A nanobody against a helical surface of MarR

The surface that this nanobody covers on MarR, the multiple antibiotic resistance protein, is built from helices and mixes leucine-rich patches with acidic side chains. All structures and binding outcomes described here are computational predictions, and none comes from an assay.

Target sequence: MTVAHHHLSNLQASDSDSTAANSTAAHSTDHALNHVIIEFYEKLSSWEHAIVRDKGFSLSQVHTIELLGVHGAMRMKELADKIGVTTGTLTVQIDKMVEAQWVVRRPHETDRRSILVELTDKGQTLFLEHDALHLQLTTDLTAKMSCEERVVLVNLLSRMNNEF

Starting nanobody: QWQLVESGGGLVQAGGSLRLSCTASGFTGSIIAMGWYRQTAGNEREWVALITSTGRAAYADSVKGRFTISRDNAKNTVYLQMNSLKPEDTAVYYCTAVTLNRKRYSLTRYWGQGTPVTVSS

Modelled complex:
Amino acid sequence: MTVAHHHLSNLQASDSDSTAANSTAAHSTDHALNHVIIEFYEKLSSWEHAIVRDKGFSLSQVHTIELLGVHGAMRMKELADKIGVTTGTLTVQIDKMVEAQWVVRRPHETDRRSILVELTDKGQTLFLEHDALHLQLTTDLTAKMSCEERVVLVNLLSRMNNEF
Amino acid sequence: QWQLVESGGGLVQAGGSLRLSCTASGFTGSIIAMGWYRQTAGNEREWVALITSTGRAAYADSVKGRFTISRDNAKNTVYLQMNSLKPEDTAVYYCTAVTLNRKRYSLTRYWGQGTPVTVSS
């Protein structure tokens, strides 16, 4: 592109400096975002382990309760896919949760080959109480943000979640 | 000293309605949820309904569609509207409150004294 850009040399030098600065700024922002996201995840994970430690739950069991609370009764395969485990692995976890009376298995109403997992009344109270703990943490973490900042944060995080 | 004061119980004919209320006062922790359990003679307390401080509600299957829980944050009061009552709804109804210790993120559950409900056929 050597000949076509001689007339634009002043613009190209300005574009080059602006382009280089923009590319450097974008790279720096990407590194900052990456580090902040990882640090946030690590802190949230640490907090979640701490709040379940004294209750005799595993974090995987609590996340299963959360999924069932949010989505209602789910097929074993759907639940396994959302958690990211095999149905065999999920079966072992669900057996323990049935023994603890947090969930029940029941046949699907129209597809008797399918098994639904559903929260019991005990599981439902655990879900609501655990969800309230998460909401309190969110409130505490965002307490110094303006209403506008909170709306922007919801929008940006939602857009990021949609890219998974 | 904390209190949970229940009211609204009594005798009602099958198909009728009652509205229970429970007022919380004197708690030092934040109340994050309030709700109702019930107990028949010889049985353990059974969950009926729960509502969080943000207004999220859930119900036992046996009462869904017939009972409605609501709250008045200004009065720290929870209500249970019980419609289409059946003889099997006969029980002592207990208000419960769940508080949060913000330093430990730990929950503590408290119970009212109970209010009897009798549904006659």

Numbering runs sequentially along each chain, without an antibody scheme, and every mutation is in the nanobody. Initially, its framework W47 rests on MarR D121, Q124 and T125, its CDR1 I32 on MarR A132, and its CDR2 L50 on MarR L128. Each mutant is made from the current lead, the best design so far.

T54->L/R102->T is predicted to reduce target engagement sharply relative to the starting design. T54 in CDR2 lies against MarR L135, and R102 in CDR3 forms a salt bridge with MarR D140. The mutant has no reliable modelled placement, so its contacts cannot show which change matters.

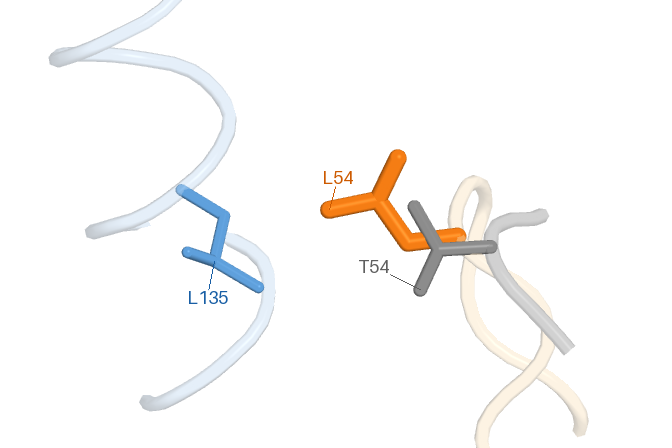
T54->L beside MarR L135, with the old side chain gray, the new one orange and the target blue. In every panel, a dashed line is a polar contact in that particular model; the description keeps to bonds found in a majority of the models.

Against the target, the L107->I/R109->L form is expected to perform far worse than the current lead. In CDR3, L107 contacts MarR E129 and L133, while R109 pairs with that glutamate. No convincing complex emerges, perhaps because the carboxylate loses its polar partner or isoleucine's branching fits poorly.

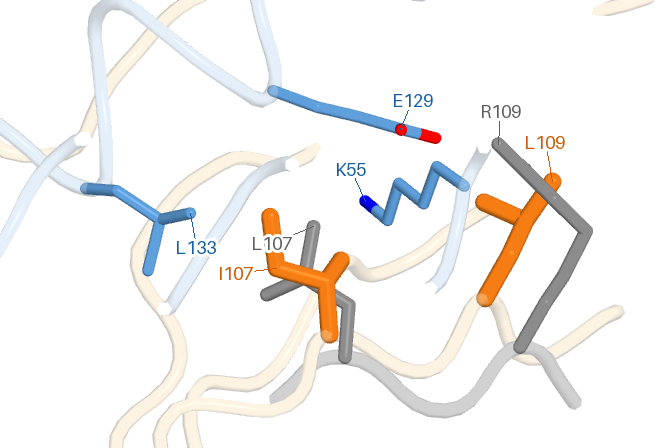
L107->I/R109->L with MarR K55, E129 and L133.

Computation places R56->Y/R102->N far below the current lead. The mutations remove salt bridges from CDR2 to MarR D131 and from CDR3 to MarR D140. The mutant's placement is uncertain, and this pair alone cannot apportion the loss.

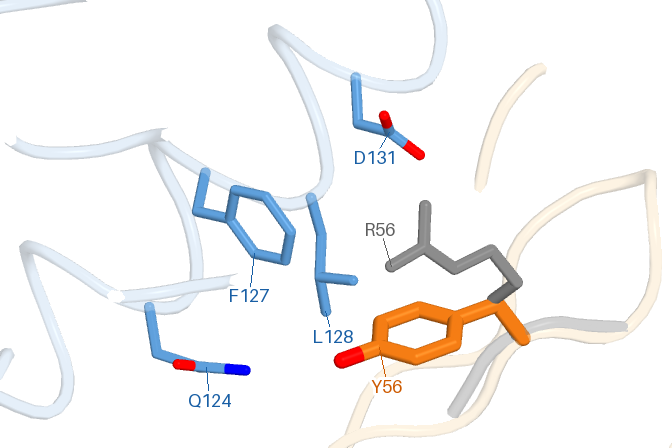
R56->Y, overlaid on the earlier design's pose, near MarR Q124, F127, L128 and D131.

A58->G greatly improves predicted engagement and becomes the current lead. The CDR2 alanine presses on MarR Q124 and L128, which glycine only grazes. However, nanobody W47 and R56 now reach MarR L128, and I32 reaches MarR L133. Removing the methyl group probably lets its neighbours settle closer.

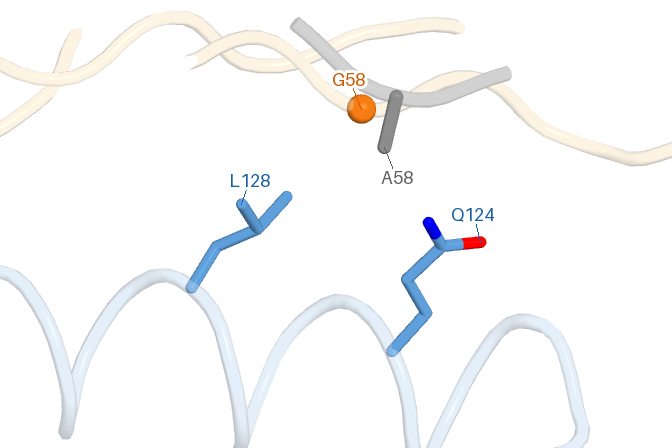
A58->G beside MarR Q124 and L128.

The L107->F form is predicted to perform on a par with the current lead and is not retained. Leucine here contacts MarR L133, whereas the larger ring also reaches MarR I51, K55 and E129. Other contacts shift too, but the wider footprint brings no evident advantage.

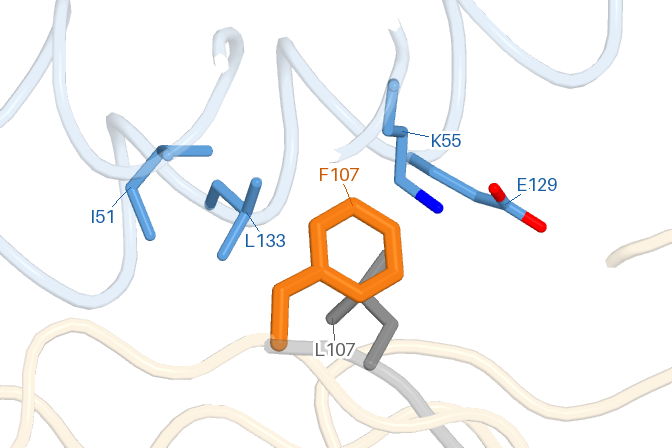
L107->F among MarR I51, K55, E129 and L133.

Modelling puts L100->I/Y105->F level with the current lead, which stays. Both CDR3 positions keep their partners: MarR L133 for residue 100, and MarR W47, A50 and I51 for residue 105. The tyrosine hydroxyl appears dispensable in this arrangement.

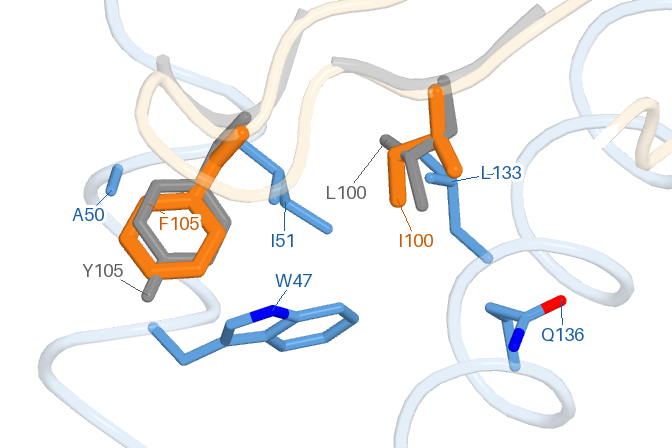
L100->I/Y105->F with MarR W47, A50, I51, L133 and Q136.

With S106->T, computed engagement is comparable to that of the current lead. Neither side chain at this CDR3 position touches the target consistently, although nanobody I32 loses contact with MarR L133. Serine stays.

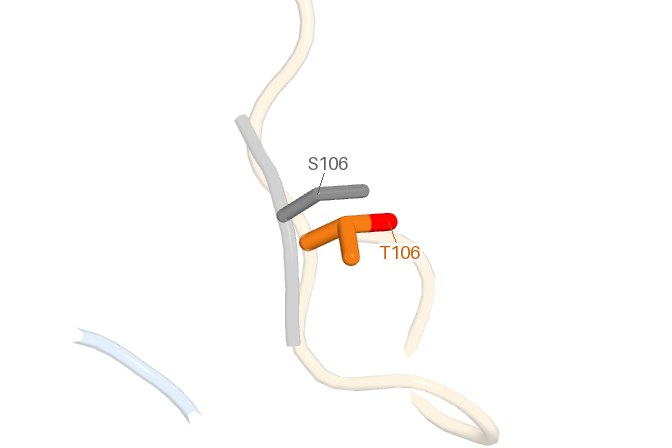
S106->T, with no target residue close enough to be drawn.

The R56->Y form, now tested alone, is expected to perform far worse than the current lead. Arginine lies along MarR L128 and pairs with MarR D131, whereas the mutant cannot be placed reliably. A rigid, neutral ring presumably cannot replace a flexible chain with a charged tip.

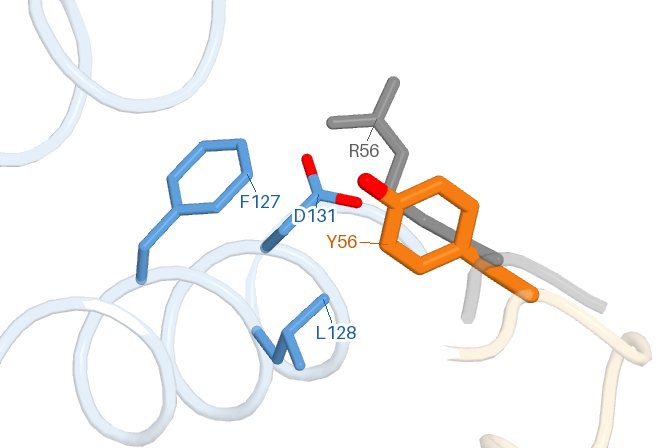
R56->Y near MarR F127, L128 and D131.

Prediction ranks R56->L/Y105->R below the current lead. L56 still meets MarR L128 but loses the salt bridge. R105 keeps MarR W47 and A50, trading contact with MarR I51 for a hydrogen bond to MarR S46. The missing charge at 56 is a plausible cause, though either mutation may contribute.

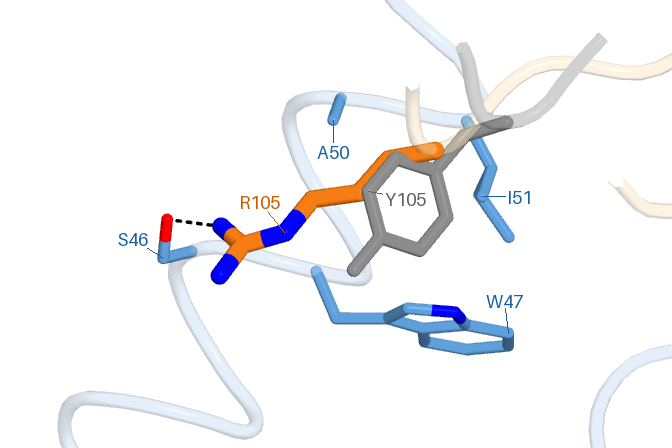
Y105->R with MarR S46, W47, A50 and I51.

A57->V/Y59->A leaves predicted engagement about the same, and the current lead stands. Residue 57 only brushes MarR L128 in either form, while residue 59 keeps a glancing contact with MarR Q124 and loses another with MarR D121. These CDR2 side chains seem peripheral.

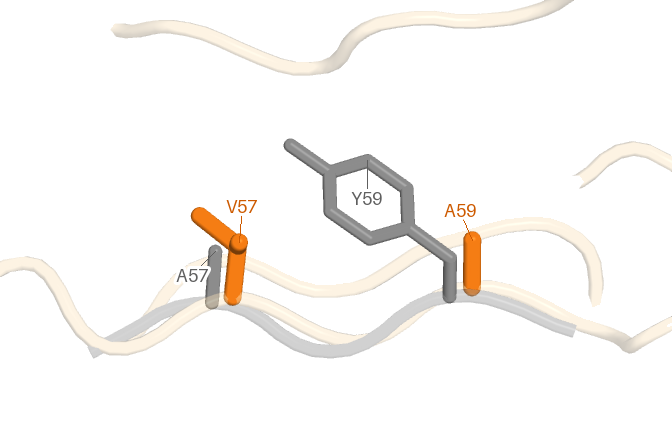
A57->V/Y59->A, with no target residue near enough to show.

The S53->N/R104->D form is predicted to perform better than the current lead and replaces it. N53 in CDR2 skims MarR A132 as well as Q136, while CDR3 residue 104 has no persistent contact before or after. Nanobody I32 loses MarR L133, but Y105 leaves MarR I51 for MarR L133 and L137 and a hydrogen bond to MarR D140. The benefit may therefore be indirect, and neither mutation can be credited alone.

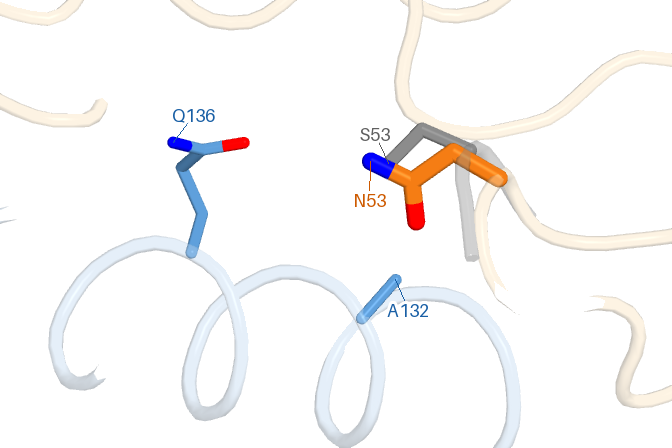
S53->N beside MarR A132 and Q136.

Computation places R109->Y level with the current lead, so arginine stays. The salt bridge to MarR E129 becomes a hydrogen bond with ring packing, and nanobody L107 also meets that glutamate. A neutral polar partner apparently suffices.

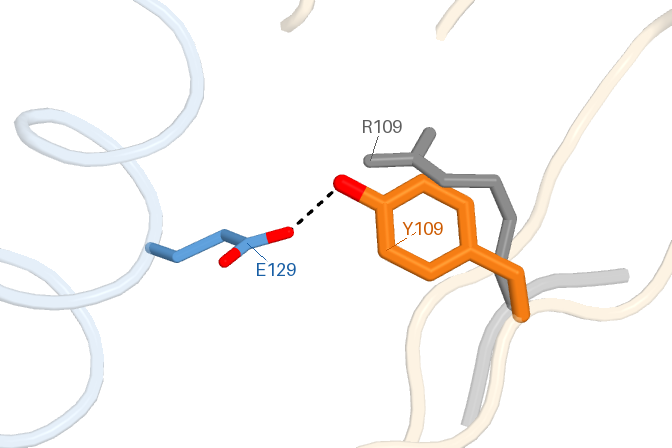
R109->Y beside MarR E129.

R102->S has little effect on predicted engagement and is not kept. Serine gives up the salt bridge to MarR D140 and finds no lasting replacement. That ion pair seems to add little, at least in a lead whose Y105 also reaches the aspartate.

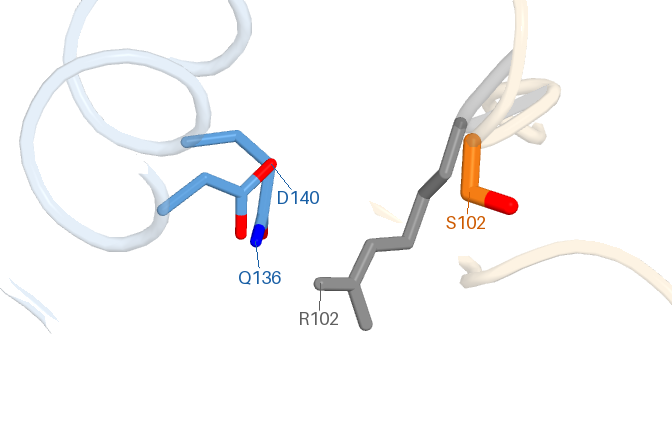
R102->S near MarR Q136 and D140.

Against the target, R102->F/Y105->W is expected to match the current lead, which remains. F102 exchanges the salt bridge for packing against MarR Q136. W105 keeps MarR W47, L133 and L137 and adds MarR I51 and Q136, but loses the hydrogen bond to MarR D140. Extra packing may offset the lost polar contacts.

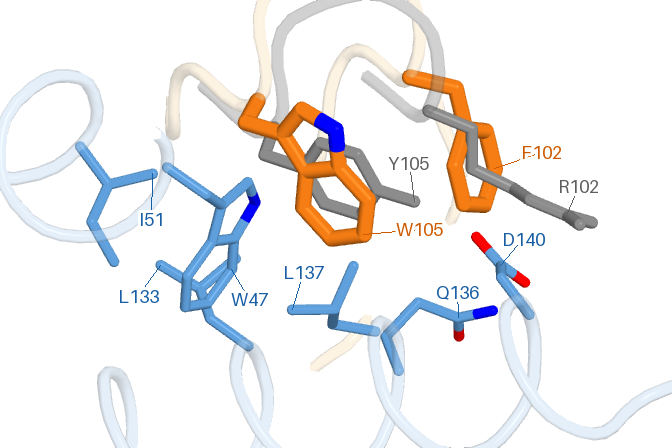
R102->F/Y105->W with MarR W47, I51, L133, Q136, L137 and D140.

Modelling ranks R56->E/R102->S far below the current lead. R56 lies across MarR F127, L128 and D131, and the mutant has no dependable placement. Because R102->S alone is tolerated, the likely cause is E56, which would turn attraction to MarR D131 into repulsion.

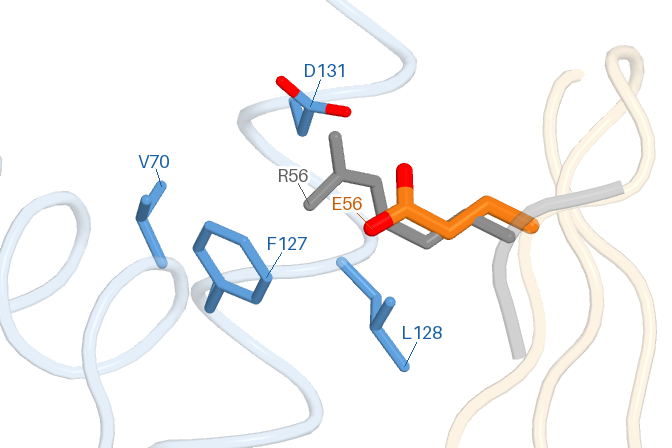
R56->E with MarR V70, F127, L128 and D131.

I32->Y/N53->Q reduces predicted engagement relative to the current lead. Where isoleucine touches MarR A132, tyrosine contacts MarR E129, A132 and L133 and hydrogen-bonds to their backbone. Q53 gains a hydrogen bond to MarR Q136, but nanobody T52 loses MarR L128. Despite their new bonds, the larger side chains may displace CDR2.

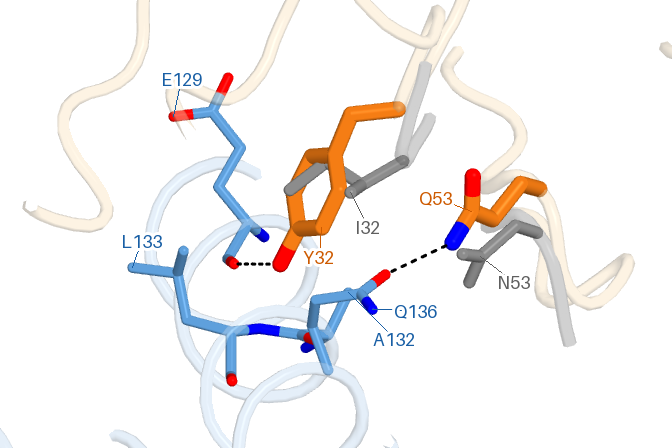
I32->Y/N53->Q with MarR E129, A132, L133 and Q136.

The T52->S/N53->G form is expected to perform worse than the current lead. T52 in CDR2 rests on MarR L128 and A132, whereas serine merely grazes the alanine and G53 has no stable contact. Nanobody Y105 returns to MarR I51, giving up MarR L133, L137 and D140. Trimming CDR2 may thus also alter how CDR3 sits.

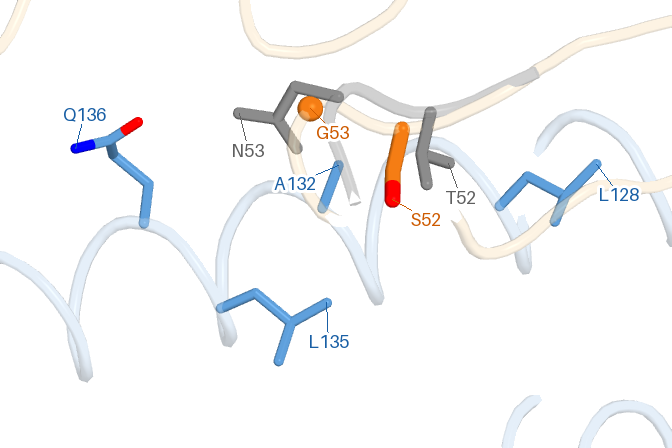
T52->S/N53->G near MarR L128, A132, L135 and Q136.

Prediction places T54->G/L100->V above the current lead, and both mutations are kept. G54 largely withdraws from MarR L135, while V100 retains MarR L133 and Q136. Nanobody I32 gains packing with MarR Q136, and N53 with MarR A132. Smaller side chains may allow closer seating, though their separate contributions are unknown.

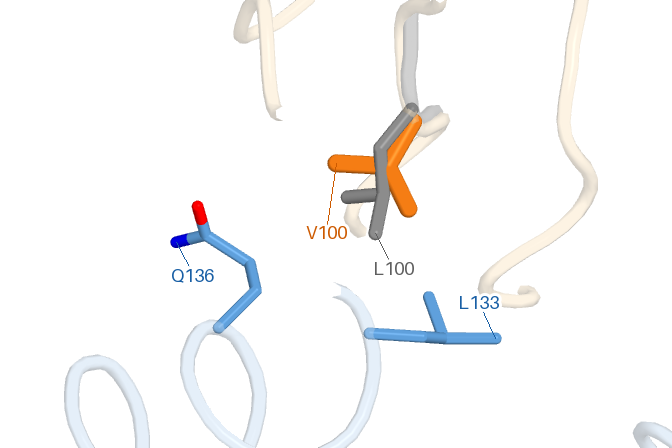
L100->V beside MarR L133 and Q136.

The best design overall carries S53->N/T54->G/A58->G/L100->V/R104->D. It ranks far above the start in predicted binding, and its interface is modelled with confidence.

Final nanobody: QWQLVESGGGLVQAGGSLRLSCTASGFTGSIIAMGWYRQTAGNEREWVALITNGGRAGYADSVKGRFTISRDNAKNTVYLQMNSLKPEDTAVYYCTAVTVNRKDYSLTRYWGQGTPVTVSS

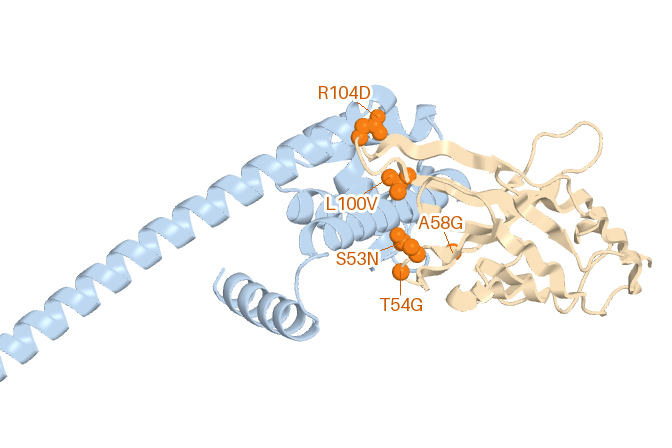
The whole final complex, with MarR pale blue, the nanobody pale orange and side chains that differ from the start as orange spheres.

The predictions favor a binder that covers MarR L128 with its own W47, L50, T52 and R56, and meets MarR A132 and L133 with compact side chains such as I32 and V100. The clearest preferences are arginine at 56, paired with MarR D131, and glycine at 58. An aromatic residue at 105 suits the patch around MarR W47, position 109 accepts arginine or tyrosine opposite MarR E129, and the charge at 102 appears optional. N53 with D104, and G54 with V100, are supported only as pairs. The predictions argue against replacing R56, enlarging 32 and 53 together, or trimming 52 and 53 together, and against T54->L/R102->T and L107->I/R109->L. On this surface, they appear to favor a close fit over added bulk.